Tuning a nanobody against a Mammaliicoccus YhcH/YjgK/YiaL family protein

The target is a YhcH/YjgK/YiaL family protein from Mammaliicoccus, possibly one domain of it: MIIDELKNIDLYKSVIPKEIYDDIKTNLNGTTNNEIIKNFIHYKTESEKPFEQHQKYIDLHIMIEGKEFIGMVGENSYIIEKAYEEQDDFSLGKPKNKDYLITPFNENQFVIFFQGEAHKVGWTNNDESNEVEKIVYKFE

The starting nanobody, numbered sequentially rather than by an antibody scheme: QVQLQESGGGLVQAGGSLRLSCAASGSVSNLNFLTWYRQAPGKQREWVATMLDPGQLQYASSVEGRFTLSRDNAKNTVYLQMNSLKPEDTAVYYCNLWYDLQRYWGQGTQVTVSS

Structure prediction before any mutation:
């Protein structure tokens, strides 16, 4: 997992496809290019969220407005409870124990979840629920 | 620097229509990722609609089917066509552009829908 301030995104050019990096900067090619998967996501944070895992796509999240908490656990510390579904590129599960990463995810930050990294998002972690607006890019 | 100017607000009777404009000027090459918000007195700012580009438009459930986004590239302007207006649509409407890793805000335009 990578999490950093969006102003530092230039440090990560080697892990972000050029077309996605350019689109993050300028919004020029995000939806006119069939090769870019880009979604605008709007929701309220919740007190309980499942852990999910992706096998095909790397997820890059940009927090436009709001705040949430992220939980993240490595593949070897993760128990699958619902088997992987290729159509939607996810499985559901839980960490083997309470020793997993917890971090706030704030406005003007980005996070990258690599394949096999089990994570939860949209989580209050005992804070009040709030509105969240994110851009999510998916790439292989 | 990017500057945004909203216009087209006003007073209208319920069931009427208004067209809001968000004109962009300055160092901007496109109007992709332009969002309309609204804020009524004493309420939190509410997401209304987002244009990621002309082919990807998203609307809040409260306005879907009544409000329509469009764009005129020659004028650097995004429009919010508001039809079948209701008193609950009364608010200050703001446009926001996400560009070059920053958010740019207009000053807002008042929309008032009388019953």
């Amino acid at each position: 997992m990578i999490i950093d301030e969006l102003k530092n995104i230039d440090l990560y050019k080697s892990v972000i496809p050029k077309e996605i990096y350019d689109d993050i900067k300028t919004n020029l090619n995000g939806t006119t290019n069939n090769e870019i998967i880009k979604n605008f996501i709007h929701y309220k944070t919740e007190s309980e969220k499942p852990f999910e895992q992706h096998q095909k796509y790397i997820d890059l999240h940009i927090m436009i407005e709001g705040k949430e908490f992220i939980g993240m656990v490595g593949e070897n510390s993760y128990i699958i409870e619902k088997a992987y579904e290729e159509q939607d590129d996810f499985s559901l599960g839980k960490p083997k124990n309470k020793d997993y990463l917890i971090t706030p995810f704030n406005e003007n930050q980005f996070v990258i979840f690599f394949q096999g990294e089990a994570h939860k998002v949209g989580w209050t972690n005992n804070d009040e629920s709030n509105e969240v607006e994110k851009i999510v890019y998916k790439f292989e | 620097q990017v500057q945004l100017q909203e216009s087209g607000g006003g007073l209208v009777q319920a069931g009427g229509s208004l067209r809001l404009s968000c004109a962009a000027s300055g160092s901007v090459s496109n109007l992709n990722f332009l969002t309309w918000y609204r804020q009524a007195p004493g309420k939190q700012r509410e997401w209304v609609a987002t244009m990621l580009d002309p082919g990807q438009l998203q609307y809040a459930s409260s306005v879907e089917g009544r409000f329509t986004l469009s764009r005129d590239n020659a004028k650097n302007t995004v429009y919010l066509q508001m039809n079948s207006l209701k008193p609950e649509d009364t608010a200050v409407y703001y446009c926001n552009l996400w560009y070059d890793l920053q958010r740019y805000w207009g000053q807002g335009t008042q929309v008032t829908v009388s019953s």

Every structure and outcome here is a computed prediction, not a measurement.

With the binder's Arg103 changed to Lys, predicted affinity for the target stays about where it was. Arg103, in CDR3, forms a salt bridge with target Glu65. Lys keeps it, adds another to Glu107, and meets Ile64 through nonpolar contact and a backbone hydrogen bond. Either cation seems to suit this acidic patch, though the extra contacts bring no clear gain. The starting design remains the template, the best so far, on which each candidate is built.

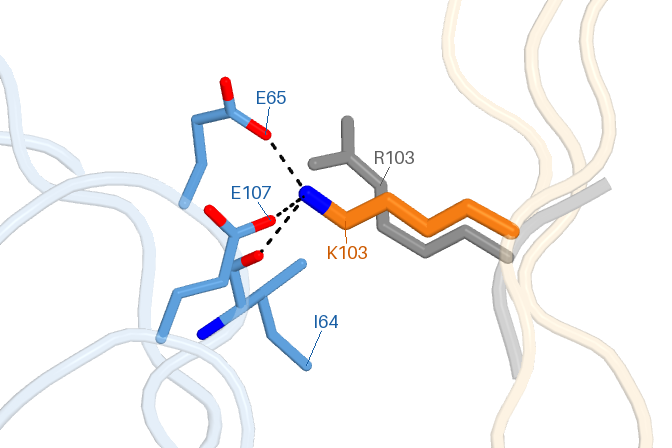
Arg103 to Lys near target Ile64, Glu65 and Glu107, with the old side chain gray, the new one orange and target residues blue. The close-ups each come from a single predicted structure, whose polar contacts are dashed; the description keeps to bonds found in a majority of the models.

If I had to sum up the prediction for Gln56 to Asp, Trp98 to Leu and Arg103 to Asp, it'd be "much worse". No reliable complex emerges, so only the old contacts offer clues. Trp98 rests against target Leu6 and Ile64, which a smaller Leu may cover poorly, and Asp103 would face Glu65 with a like charge. Gln56 only grazes target Lys38. None of the mutations is kept.

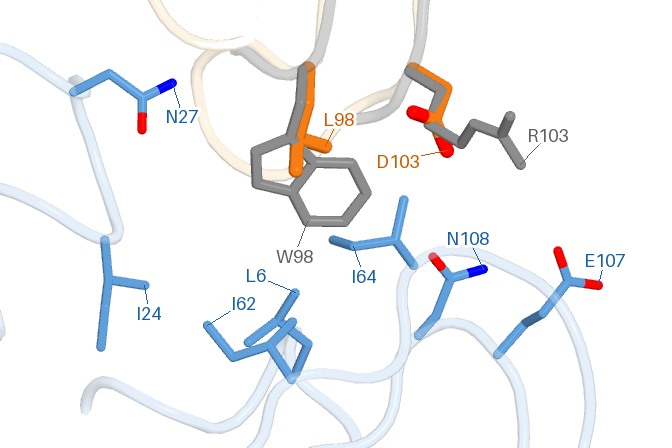
Trp98 to Leu and Arg103 to Asp, overlaid on the earlier pose, near target Leu6, Ile64 and Glu107.

Gln56 to Asn, against this target, is predicted to be strongly favorable. This CDR2 residue goes from grazing target Lys38 to hydrogen bonding with its backbone, presumably because the shorter side chain places the amide better. The binder also shifts: its Asn30 and Asn32 lose bonds to the backbone of target Thr26 and Asn27, while Asn32 gains bonds to Asn29. This candidate becomes the template.

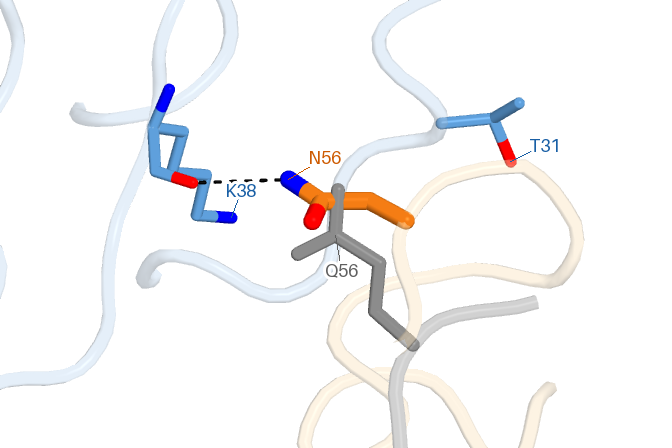
Gln56 to Asn beside target Thr31 and Lys38.

Predicted binding after Leu52 to Phe, Tyr99 to Phe and Arg103 to Ile is far worse than the template's, with no dependable pose. Leu52, in CDR2, fits against target Lys38, Asn39 and Phe40, where a ring may be too bulky. Ile103 cannot replace the salt bridges Arg now makes to target Glu65 and Glu133. Tyr99 has only a glancing contact with target Asn29, making it a less obvious suspect.

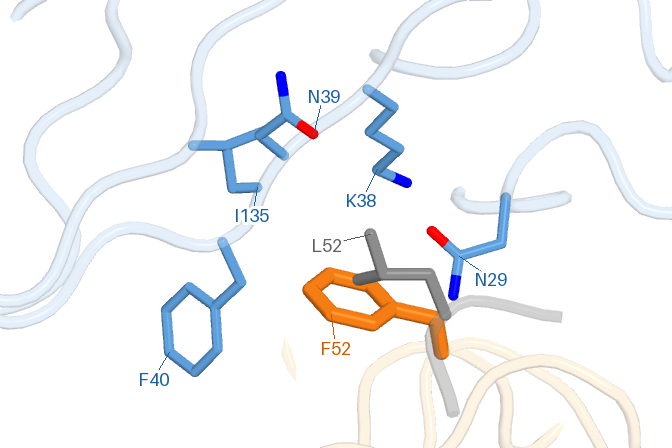
Leu52 to Phe among target Lys38, Asn39, Phe40 and Ile135.

The candidate with Phe33 to Ala, Leu52 to Tyr and Gly55 to Ser has a much lower predicted affinity than the template, and its placement is uncertain. Phe33, in CDR1, covers target Leu28, Phe40 and Ile135, a hydrophobic patch that Ala would probably leave unfilled. Tyr again brings a ring to position 52, while Gly55 has no steady contact to lose.

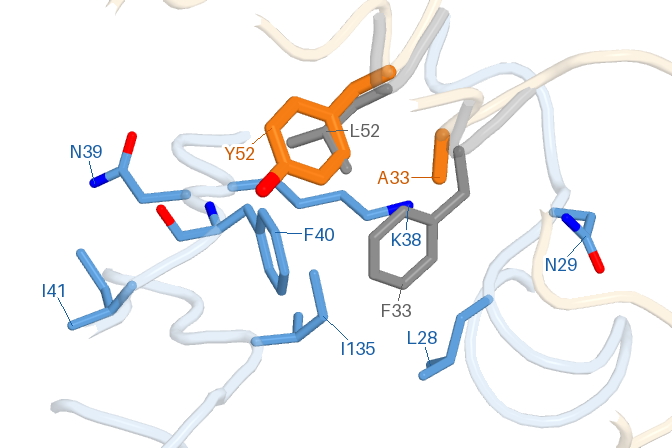
Leu52 to Tyr and Phe33 to Ala, overlaid on the earlier pose, near target Leu28, Lys38, Phe40 and Ile135.

With Thr50 to Arg, Asp53 to Arg and Leu101 to Phe, modelled binding comes out far weaker than for the template. There is no trustworthy complex to inspect. In the template, Thr50 lies against target Phe40, Asp53 hydrogen bonds to target Thr32, and Leu101 touches target Asn27. All three replacements are larger, so crowding is plausible.

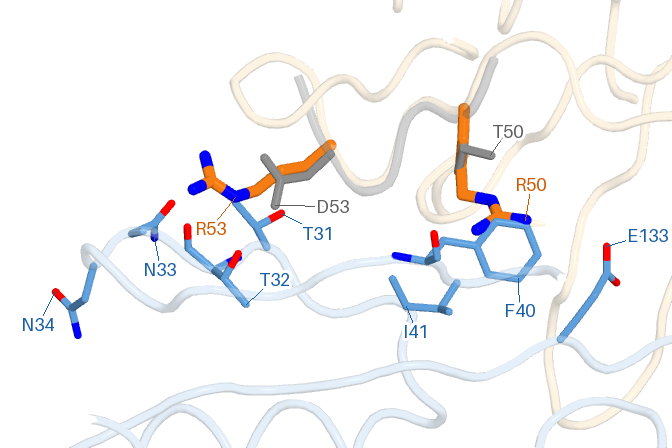
Asp53 to Arg and Thr50 to Arg, overlaid on the earlier pose, near target Thr32, Phe40 and Glu133.

With Asp53 to Glu, predicted affinity falls sharply. The hydrogen bond to target Thr32 disappears, and Glu merely brushes Gly30. The binder shifts, its Asn32 giving up bonds to target Asn29 and Gly30 and returning to Asn27. The charge is unchanged, so I infer that side-chain length matters here.

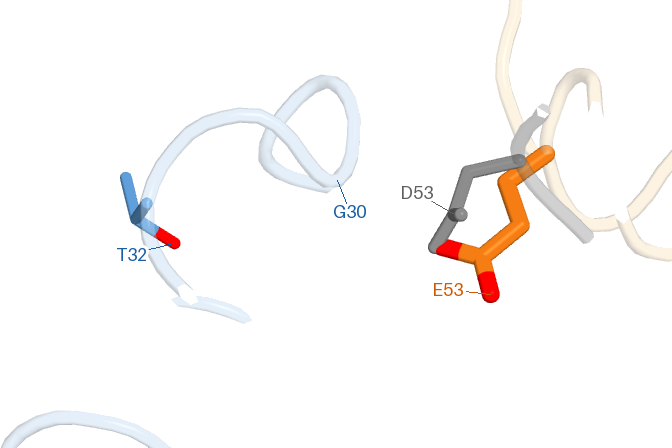
Asp53 to Glu beside target Gly30 and Thr32.

My summary of Asn32 to Ser, Trp98 to Leu and Leu101 to His would be "much worse", going by the prediction, which finds no convincing pose. The binder's Asn32 bonds to target Asn29, Gly30 and Thr31, a network Ser may be too short to span. Leu98 would lose the indole's bond to the backbone of target Asn27 and some coverage of Ile64. His101 also alters a contact with target Asn27, so the blame cannot be divided.

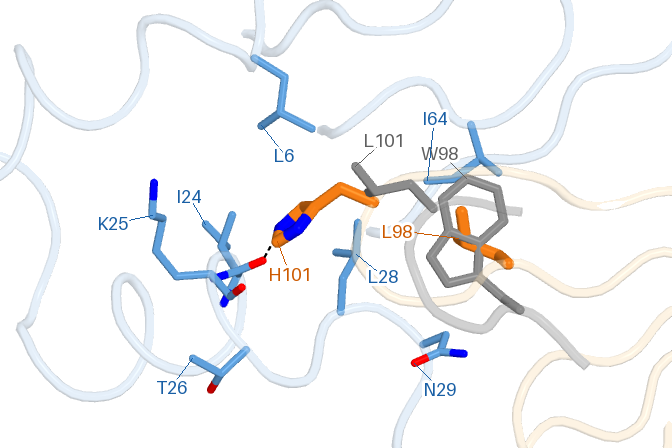
Trp98 to Leu and Leu101 to His near target Leu6, Ile24, Asn29 and Ile64.

For Phe33 to Leu, Thr50 to Gly and Leu52 to Ile, the computed verdict is strongly unfavorable. Leu33 keeps Phe's partners and adds target Ile64, but Gly50 hardly reaches target Phe40 and Ile52 loses Asn39. In the shifted pose, the binder's Asn32 trades target Asn29 for Asn27 and Leu28. Thinner coverage around Phe40 is a reasonable guess at the cause.

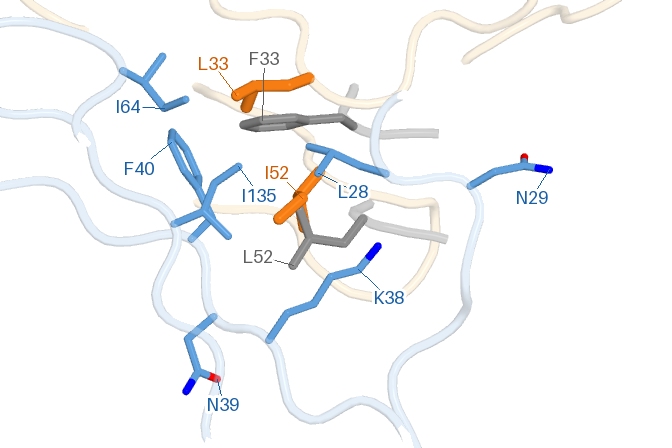
Phe33 to Leu and Leu52 to Ile near target Leu28, Asn39, Phe40 and Ile64.

After Thr35 to Asp, Thr50 to Ile and Asp100 to Ile, binding is predicted to be worse than the template's. Both threonines originally touch target Phe40. As the pose moves, Asp35 ends up near target Glu133, where like charges should repel, and Ile50 lies against His42 and Glu133. Ile100 gives up Asp's hydrogen bond to target Asn27. Any of these could contribute.

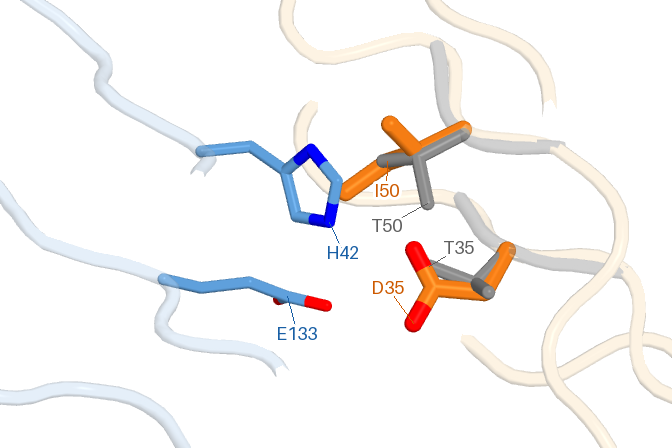
Thr50 to Ile and Thr35 to Asp near target His42 and Glu133, with the old binder overlaid on the new pose.

The Leu52 to Arg candidate's computed affinity is far lower than the template's, and no credible pose remains. This time position 52 alone is responsible. A long cation probably fits badly where Leu meets target Lys38, Asn39 and Phe40, especially beside the lysine's positive charge.

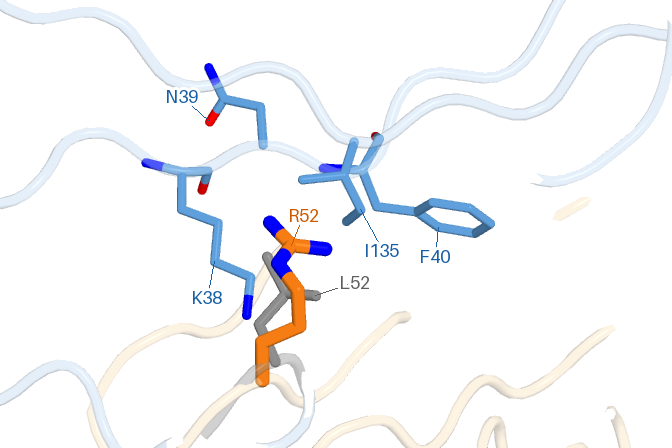
Leu52 to Arg, overlaid on the earlier pose, near target Lys38, Asn39, Phe40 and Ile135.

With Phe33 to Arg, Leu52 to Ile and Asp53 to Asn, predicted binding comes out much weaker, and the complex is unresolved. Arg33 would push a charge into the patch of target Leu28, Phe40 and Ile135, which is likely costly. The other mutations may also disturb CDR2's contacts with target Asn39 and Thr32.

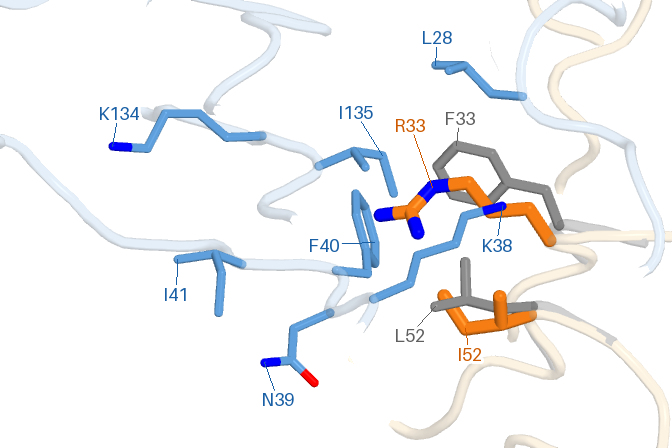
Phe33 to Arg and Leu52 to Ile, overlaid on the earlier pose, near target Leu28, Lys38, Phe40 and Ile135.

With Thr50 to Val, Asn56 to Asp and Arg103 to Asn, expected affinity drops steeply, leaving no reliable pose. Asn103 cannot form salt bridges with target Glu65 and Glu133, and Asp56 lacks the amide that likely donates the bond to target Lys38's backbone. Val50 preserves Thr's shape beside target Phe40 but removes its hydroxyl.

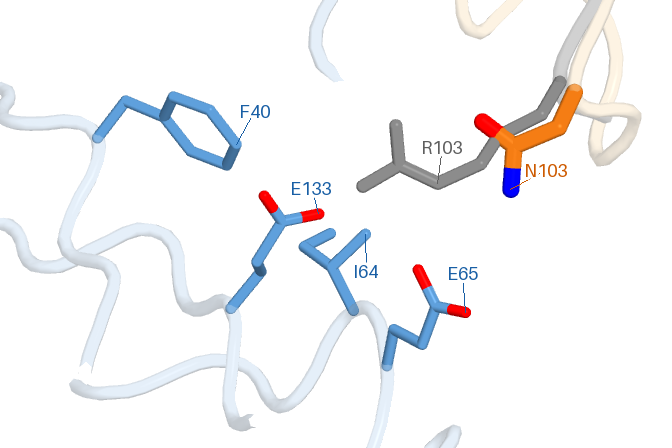
Arg103 to Asn, overlaid on the earlier pose, near target Ile64, Glu65 and Glu133.

In a word, the prediction for Phe33 to Leu, Gln102 to Glu and Arg103 to Lys is "better". Leu33 adds target Ile64 to Leu28, Phe40 and Ile135. Lys103 keeps target Glu65, swaps Glu133 for Glu107, and bonds to the Ile64 backbone. Position 102 has no steady contact either way. The pose shifts, with the binder's Asn32 leaving target Asn29 for Leu28 and its Asn30 bonding to the backbone of target Thr26 and Asn27. Lys103 alone was neutral earlier and Leu33 appeared in a poorer candidate, so context seems to matter. All three mutations enter the template.

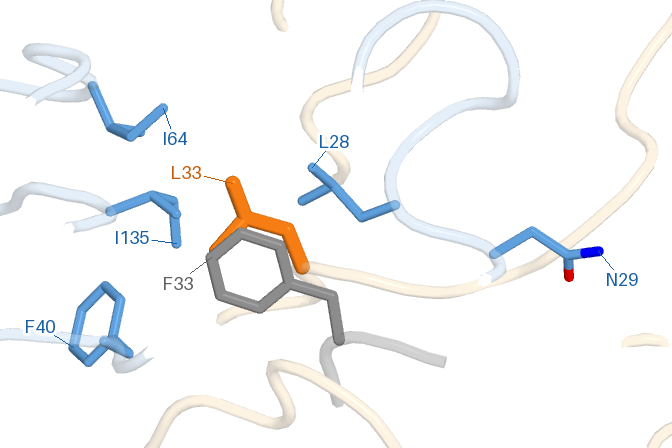
Phe33 to Leu among target Leu28, Phe40, Ile64 and Ile135.

Leu33 to Phe, Gln58 to Phe and Glu102 to Gln are together predicted to be unfavorable. Both the restored Phe33 and the binder's Asn32 lose touch with target Leu28. Phe58 meets target Phe40 just as Gln does, and Gln102 still has no steady partner. This fits a preference for Leu33 without isolating it.

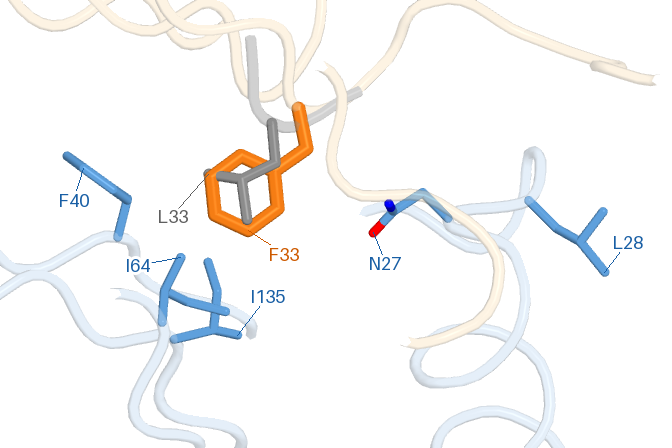
Leu33 to Phe near target Leu28, Phe40, Ile64 and Ile135.

Modelled binding after Leu33 to Ile, Thr50 to Gly and Asp53 to Thr is far worse than the template's, with no settled placement. Ile branches closer to the backbone and may fit Leu33's hydrophobic site poorly, while Gly50 again removes a side chain from beside target Phe40. Asp53 only skims target Lys38 in this template, so its contacts explain little.

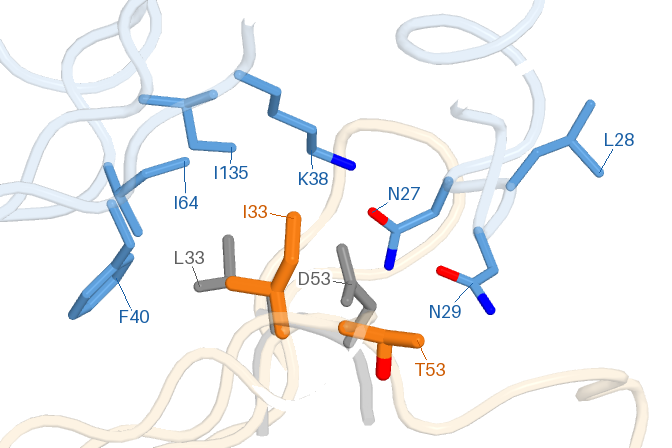
Leu33 to Ile and Asp53 to Thr near target Leu28, Lys38, Phe40 and Ile135.

For the candidate with Ser29 to Thr, Asn30 to Ser and Gln58 to Asn, predicted affinity is higher than the template's. Position 29 goes from no steady contact to bonding with target Asn29 through its own backbone. Ser30 loses the bond to target Thr26 but keeps the one to Asn27's backbone, nestling against Asn27 and Asn29. Asn58 still touches target Phe40, and the binder's Asn56 regains its bond to target Lys38. A closer CDR1 fit may help, though no single mutation can be credited. This becomes the template.

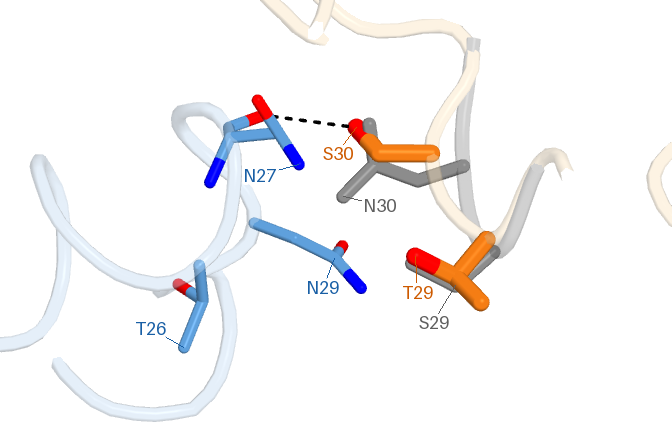
Asn30 to Ser and Ser29 to Thr beside target Thr26, Asn27 and Asn29.

With Asn32 to Ile, computed binding comes out far weaker than for the template. The binder's Asn32 hydrogen bonds to the backbone of target Leu28, whereas Ile has no polar side-chain group and simply leans on target Gly30. The binder's Ser30, Tyr99 and Asp100 also lose interactions with target Asn27, suggesting that Asn32 helps seat both CDR1 and CDR3. The mutation is dropped.

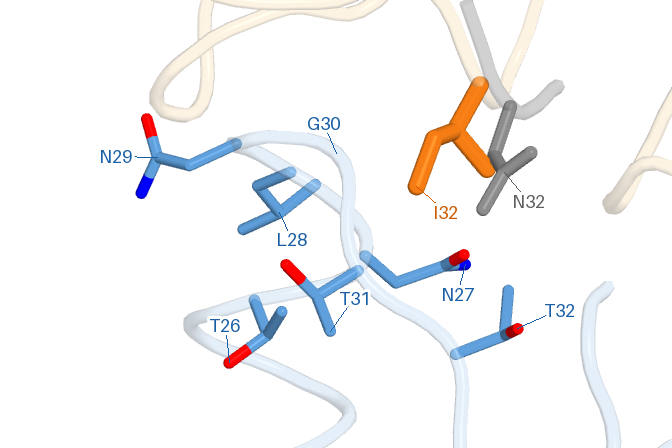
Asn32 to Ile beside target Asn27, Leu28, Asn29 and Gly30.

The best design overall carries Ser29 to Thr, Asn30 to Ser, Phe33 to Leu, Gln56 to Asn, Gln58 to Asn, Gln102 to Glu and Arg103 to Lys. It has a confidently modelled interface and is predicted to bind far better than the start: QVQLQESGGGLVQAGGSLRLSCAASGSVTSLNLLTWYRQAPGKQREWVATMLDPGNLNYASSVEGRFTLSRDNAKNTVYLQMNSLKPEDTAVYYCNLWYDLEKYWGQGTQVTVSS

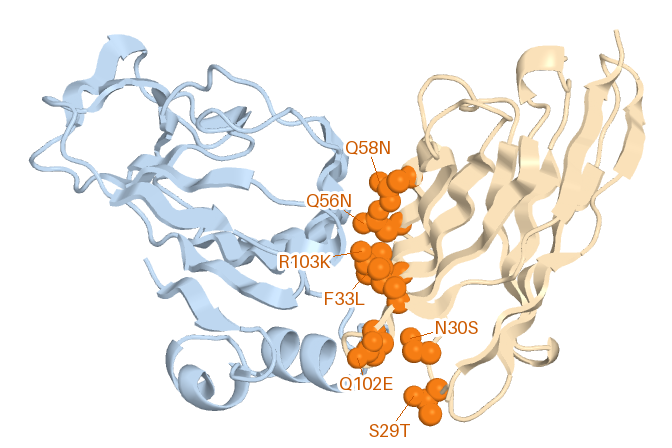
The final complex, with the target pale blue, the binder pale orange and side chains that differ from the start as orange spheres.

For this target, the predictions favor nonpolar coverage of its Leu6, Leu28, Phe40, Ile64 and Ile135, supplied by the binder's Leu33, Leu52 and Trp98, with Trp47, Thr50 and Asn58 around Phe40. The target's Asn27 to Asn29 loop calls for small polar partners, notably binder Asn32, along with Thr29, Ser30 and Asp100. Near target Lys38, short side chains are favored: Asn56 bonds to its backbone, and Asp53 ends up in a salt bridge with it. Position 103 suits a cation facing target Glu65 and Glu107.

The clearest things to avoid, each tested alone, are Ile at binder position 32, Arg at 52 and Glu at 53. Combined mutations argue more tentatively against rings at 52, Ala or Arg at 33, Asp at 35, Gly at 50, Leu at 98 and losing the positive charge at 103.